Engineer: An arginine on a target helix, ringed by antibody backbone and acidic side chains, stands out at this site. The target is a DUF5340 domain-containing protein from Cyanophyceae, and the binder is an antibody Fv.

Target: MKPIPLPSHVHYELLLQLLERKTLAAVEQQPALKEQVQQMIISLRKAFAQQKQLEDICKQTQVSFECRWSLNSVAAPFDESPNIPSQTPSNVNHT

Starting Fv: VH: QVQLVQSGAEVKKPGASVKVSCKASGYTFTSYYMHWVRQAPGQGLEWIGKIDPENGQTHFNQKFEDRATLTVDRSTSTVYMELSSLRSEDTAVYYCAKEYSFVLAYWGQGTTVTVSS VL: DIQMTQSPSSLSASVGDRVTITCRTSGNIDDFAAWYQQKPGKAPKLLIYNNFILQDAVPSRFSGSGSGTDYTLTISSLQPEDFATYYCQHDDLYSYTFGGGTKVEIK

Backbone model:
Amino acid sequence: MKPIPLPSHVHYELLLQLLERKTLAAVEQQPALKEQVQQMIISLRKAFAQQKQLEDICKQTQVSFECRWSLNSVAAPFDESPNIPSQTPSNVNHT
Amino acid sequence: QVQLVQSGAEVKKPGASVKVSCKASGYTFTSYYMHWVRQAPGQGLEWIGKIDPENGQTHFNQKFEDRATLTVDRSTSTVYMELSSLRSEDTAVYYCAKEYSFVLAYWGQGTTVTVSS
Amino acid sequence: DIQMTQSPSSLSASVGDRVTITCRTSGNIDDFAAWYQQKPGKAPKLLIYNNFILQDAVPSRFSGSGSGTDYTLTISSLQPEDFATYYCQHDDLYSYTFGGGTKVEIK
């Protein structure tokens, strides 16, 4: 069975850090916006917890999964992709 | 690997101030809040506050807001906690802790501050 | 601020026992409970966050459960190295609150 593709844990971390450290500060004086950002943070924390639970179930039932930085499975952190004009930029848009 | 190394034990008299340092390594210092927590002898954990090392923004437990100051030195990856107008009940072990995912994932070794007349 | 009431304040148990520690909150914390272990003379160590996510290198005998205002830390088979004080903790995105602690003593 092919490994189940899942988001990288780093994607959750980067979104949560941006929201907590920058977005909340920017909306501190705007209660309605602040409430919406707080709900975004709550939703993301719950989604990450759900993914960890899915990973635990996979481990217990011997179902393989892989955490992917991007939509493809080429995962080398400093992989230098060819500069092909019809492709996405060769920089790490997978963060 | 994440390391938080704190300054050594302090003995102070009532009314004085104390400044405790916490040097961080093994991660991007400016990317995570640094917290301070204390524990009086035989007591539980008490949160003091946190600082964003990138811009110096702080949040405090209201109990300490008037007496605690948090600062950073980005060039040395060091956070400082200063507590003024010390009282005997400020005798405690003071910990720095690095935030991860809204929890205190990595802790320093602790700094004992003793306030006695 | 949300208050956290931890119980029991202390307990004694034998190696191999199932140990349960509870933390009751004064308001809904959306499953954002964390649990810490502290051994004498040492800094606290994070065990569990977001109610049930185990921190790296934490043994699987530790688990979290609960929801709303009632949260539980369970040690499924107590080991000699689990003698320690355990703390629950909650955040409101800005400030942090700890429970009063539960001392676990090994018989």

Analyst: That is target R21, held by VH T30, S31, D52 and E54. Numbering runs sequentially along each chain. Every structure and binding outcome here is a prediction, not a measurement.

Engineer: What happens in the first round, with VL F32W and VL I53D?

Analyst: The pair is predicted to destabilize the complex severely. VL F32 originally lies against target I42, R45 and K46, and VL I53 against F48, A49 and K52. The variant has no reliable pose, so extra bulk or a charge on a greasy patch are only possible explanations.

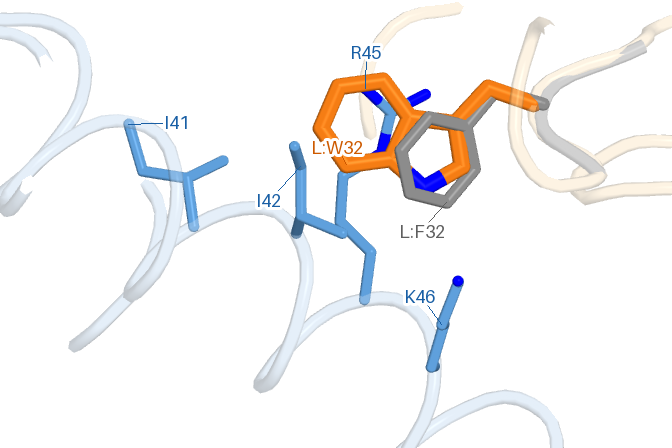
VL F32W overlaid on the earlier pose near target I41, I42, R45 and K46, with the old side chain gray, the new one orange and target residues blue. These views use one predicted model apiece and draw its polar contacts as dashes; the discussion ignores those that don't recur across predictions.

Engineer: And VH Y33R, in CDR-H1?

Analyst: It ranks about level, so the template stays. The tyrosine rests on target E20 and R21. Arginine keeps the R21 contact and forms a salt bridge with E20, but VH K50 loses its own, suggesting an exchange of partners.

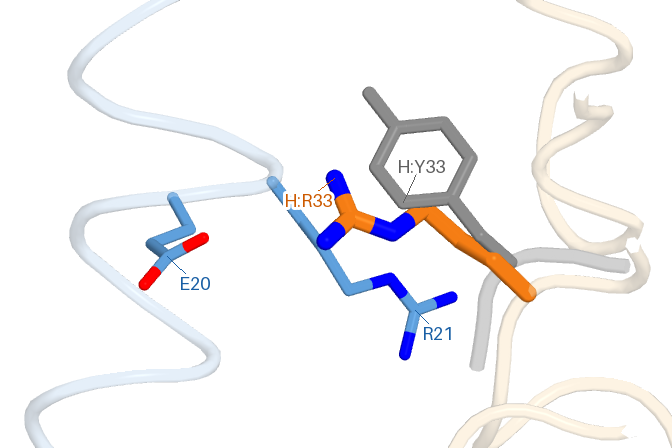
VH Y33R beside target E20 and R21.

Engineer: What about VH S31D with VH Q57R?

Analyst: A predicted gain, and both enter the template. Position 31 keeps its backbone hydrogen bond to target R21. In CDR-H2, glutamine only grazes target A25, whereas arginine lies against it and pairs with E28. That bridge plausibly helps, though neither substitution is tested alone.

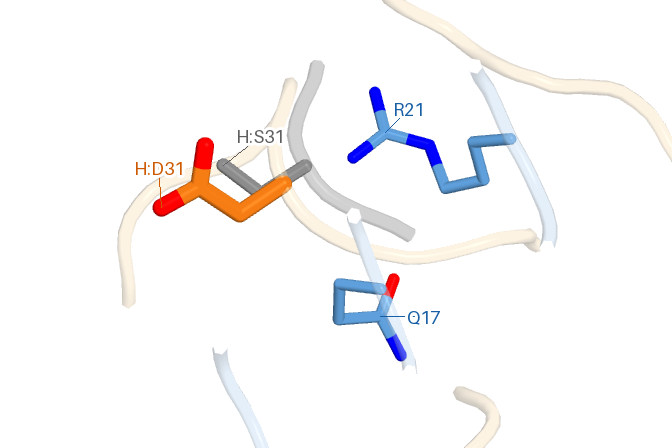
VH S31D near target Q17 and R21.

Engineer: Next is VL F52S, in CDR-L2.

Analyst: It is computed to be neutral and is not kept. Serine gives up the ring's contacts with target A49 and Q53, which apparently contribute little.

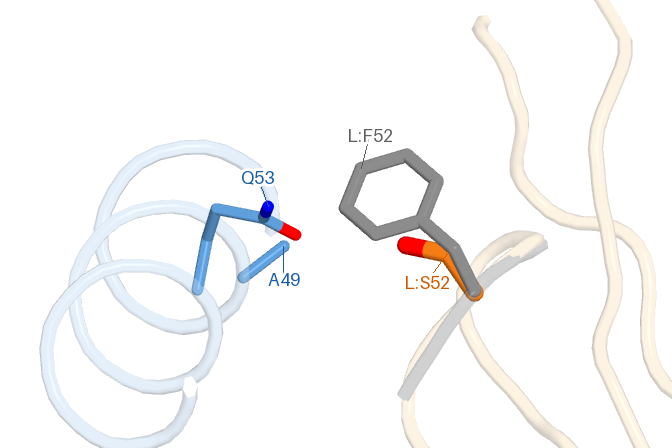
VL F52S near target A49 and Q53.

Engineer: How does VH D52Q fare?

Analyst: It ranks worse. Glutamine still touches target R21 but cannot supply aspartate's salt bridge, and VH Y32 loses its hold on E13. The negative charge seems to matter here.

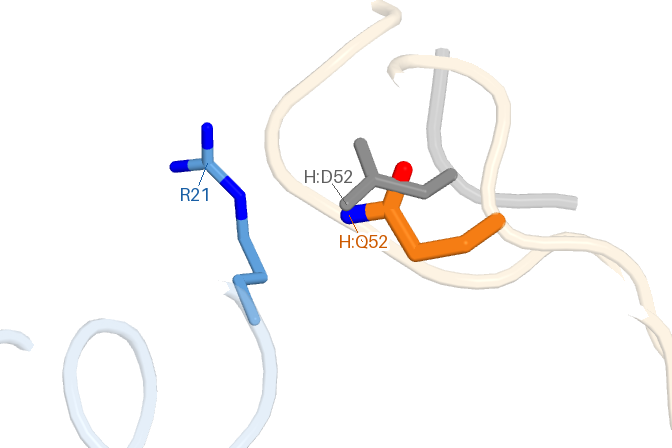
VH D52Q beside target R21.

Engineer: And VL D91R, in CDR-L3?

Analyst: This is computed to be unfavorable. Aspartate pairs with target R45. Arginine reaches E20 instead but puts a positive charge beside R45, and the new bridge probably cannot repay the lost one.

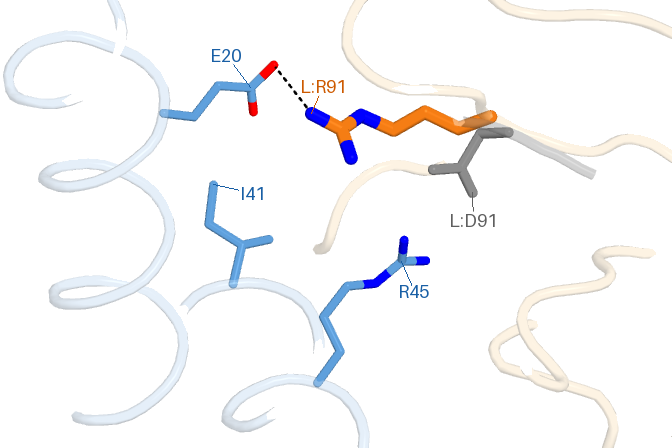
VL D91R among target E20, I41 and R45.

Engineer: What of VH Y32L with VL Y94S?

Analyst: The predicted change is negligible, so the template stands. Leucine retains target Q17 but drops the tyrosine's hydrogen bond to E13, while VL S94 leaves L24 and K34. VH S101 picks up hydrogen bonds to E13, perhaps compensating.

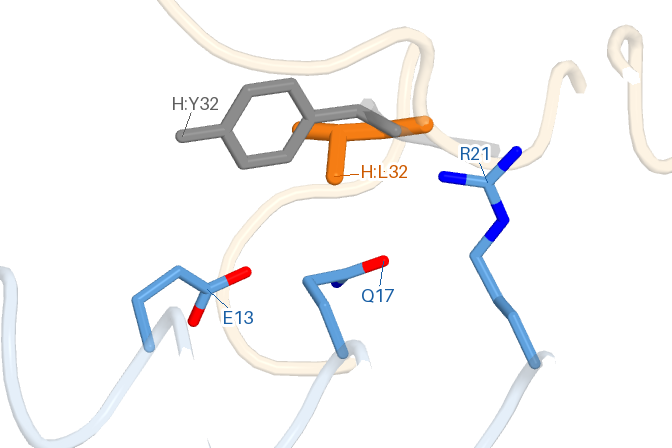
VH Y32L near target E13, Q17 and R21.

Engineer: Then VH S101F, in CDR-H3?

Analyst: It is predicted to stabilize the complex and joins the template. Serine only brushes target R45, while phenylalanine settles against Y12, E13, L16 and F48. Covering this largely hydrophobic surface is the likely benefit. VL N50 also gains a hydrogen bond to the R45 backbone.

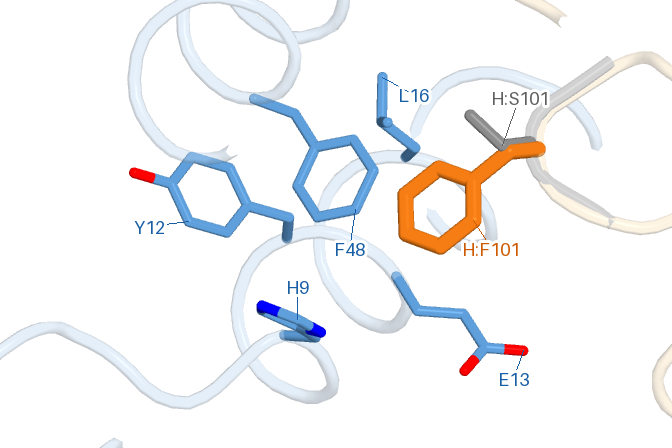
VH S101F with target H9, Y12, E13, L16 and F48.

Engineer: How about VH F102Y with VL L93Y?

Analyst: Together they give a predicted loss. VH Y102 keeps target L16, E20 and R45 but loses I41. VL Y93 keeps Q38 and I41, adding I42 and a hydrogen bond to the Q38 backbone. The VL N50 bond disappears. Larger, more polar side chains may fit poorly around I41, but either could be responsible.

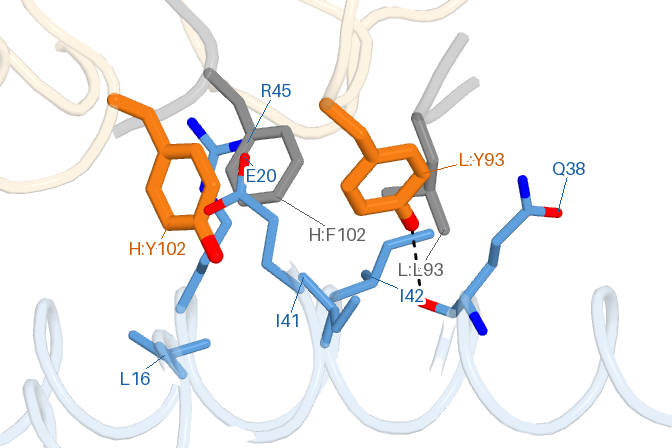
VH F102Y and VL L93Y around target L16, E20, Q38, I41, I42 and R45.

Engineer: And VH Y32G with VH F102M?

Analyst: They rank much like the template and are not adopted. Glycine replaces the ring's contacts with target E13 and Q17 with a backbone hydrogen bond to Q17. Methionine preserves the phenylalanine's contacts, including I41, so a flexible nonpolar chain seems adequate there.

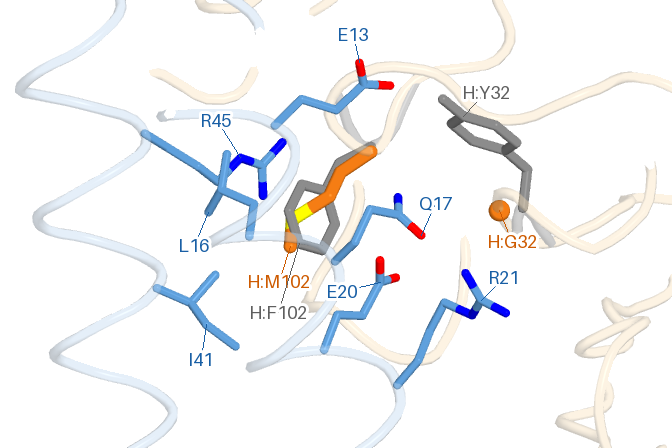
VH Y32G and VH F102M near target E13, L16, Q17, E20, R21, I41 and R45.

Engineer: What comes of VH Y33K with VL I53W?

Analyst: The combination is computed to be unfavorable. Lysine bridges to target E20 but leaves R21. Tryptophan keeps K52 and reaches D56, abandoning F48 and A49, and VL Y49 also loses F48. Uncovering that hydrophobic patch may contribute.

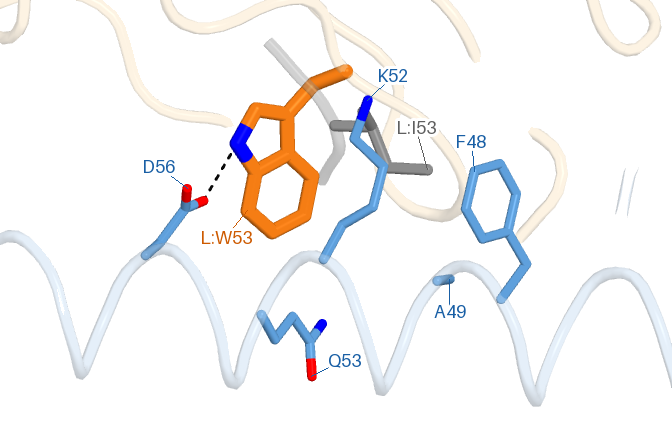
VL I53W near target F48, A49, K52, Q53 and D56.

Engineer: And VL I53Y by itself?

Analyst: It is predicted to destabilize the complex. Tyrosine hydrogen-bonds to the target A49 backbone and touches Q53, but gives up F48 and K52. Neighboring VL Y49, N50 and F52 lose contacts too, suggesting that compact isoleucine lets this region sit properly.

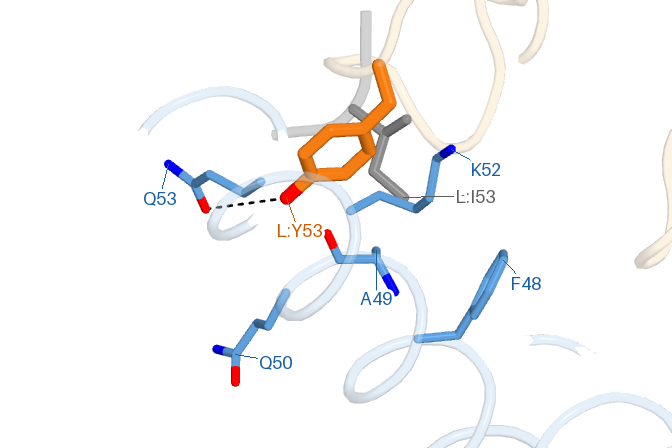
VL I53Y near target F48, A49, Q50, K52 and Q53.

Engineer: What about VH N55S with VL L93M?

Analyst: This pair ranks better and is carried forward. Neither residue at VH 55 contacts the target consistently. Methionine keeps leucine's contacts with target Q38 and I41 and extends to I42, while the bridge from VH R57 to E28 shows up again. A flexible nonpolar fit may help, but the credit cannot be divided.

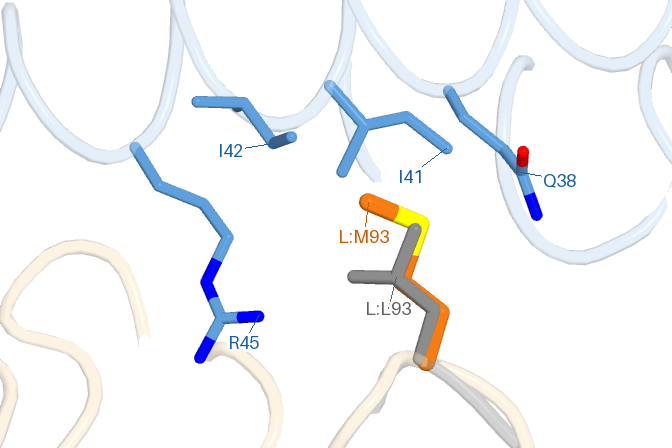
VL L93M beside target Q38, I41, I42 and R45.

Engineer: Now VH Y32H with VH Y33A?

Analyst: The result is a predicted loss. Histidine loses the hydrogen bond to target E13 and only skims the surface, while alanine leaves E20 and R21. Since even glycine is tolerated at 32 in another pairing, shortening 33 is the likelier cost.

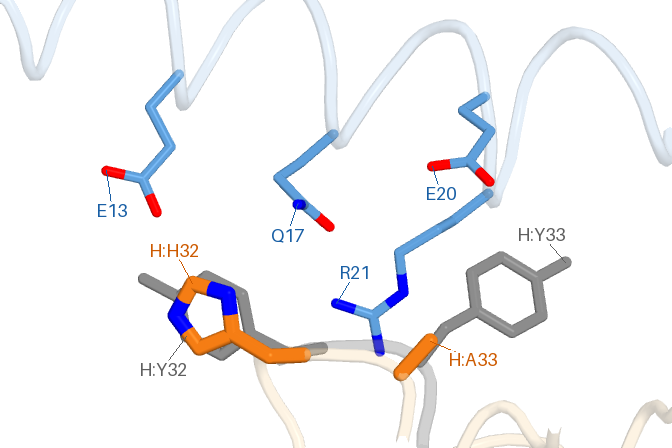
VH Y32H and VH Y33A near target E13, Q17, E20 and R21.

Engineer: And VL D30E with VL D91L?

Analyst: They rank worse. Glutamate preserves the salt bridge to target K46, but leucine trades the R45 bridge for a backbone hydrogen bond. VL N50 loses its bond to R45, and VL M93 loses I42. As with D91R, removing the acid is the probable cause.

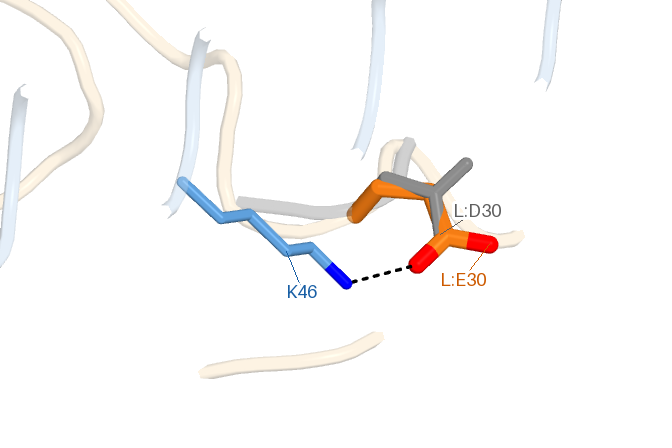
VL D30E beside target K46, with the old binder overlaid on the new pose.

Engineer: Which design comes out best overall?

Analyst: The template carrying VH S31D, N55S, Q57R and S101F plus VL L93M. It ranks far better than the start, with a confidently predicted interface.

Final Fv: VH: QVQLVQSGAEVKKPGASVKVSCKASGYTFTDYYMHWVRQAPGQGLEWIGKIDPESGRTHFNQKFEDRATLTVDRSTSTVYMELSSLRSEDTAVYYCAKEYFFVLAYWGQGTTVTVSS VL: DIQMTQSPSSLSASVGDRVTITCRTSGNIDDFAAWYQQKPGKAPKLLIYNNFILQDAVPSRFSGSGSGTDYTLTISSLQPEDFATYYCQHDDMYSYTFGGGTKVEIK

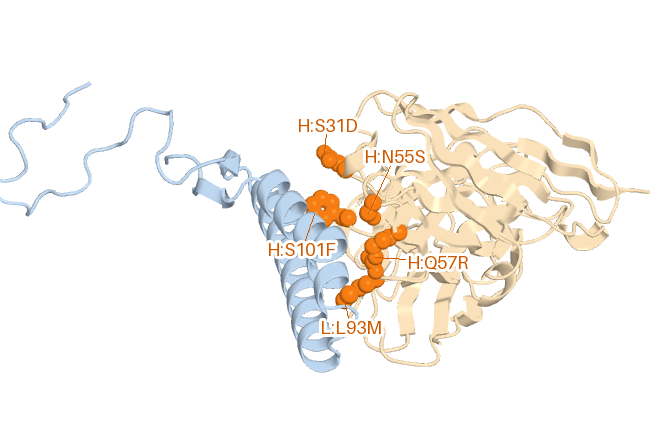
The final complex, with the target pale blue, the binder pale orange and side chains that differ from the start as orange spheres.

Engineer: So what does this target want from a binder?

Analyst: The predictions favor acids facing its arginines: VH D52 at R21 and VL D91 at R45. VH E54 and VL D30 add bridges to R21, K22 and K46, while VH K50 and R57 meet the target's E20 and E28.

They also favor nonpolar cover: an aromatic ring at VH 101 over Y12, L16 and F48, phenylalanine or perhaps methionine at VH 102, methionine at VL 93 along I41 and I42, and compact isoleucine at VL 53. VH 33 seems to need enough length to span E20 and R21, whereas VH 32 and VL 52 and 94 look more forgiving.

They disfavor removing the acids at VH 52 or VL 91, putting large rings at VL 53, pairing VL W32 with D53, and placing tyrosines together at VH 102 and VL 93. A new polar contact seems a poor trade when it displaces an existing hydrophobic fit.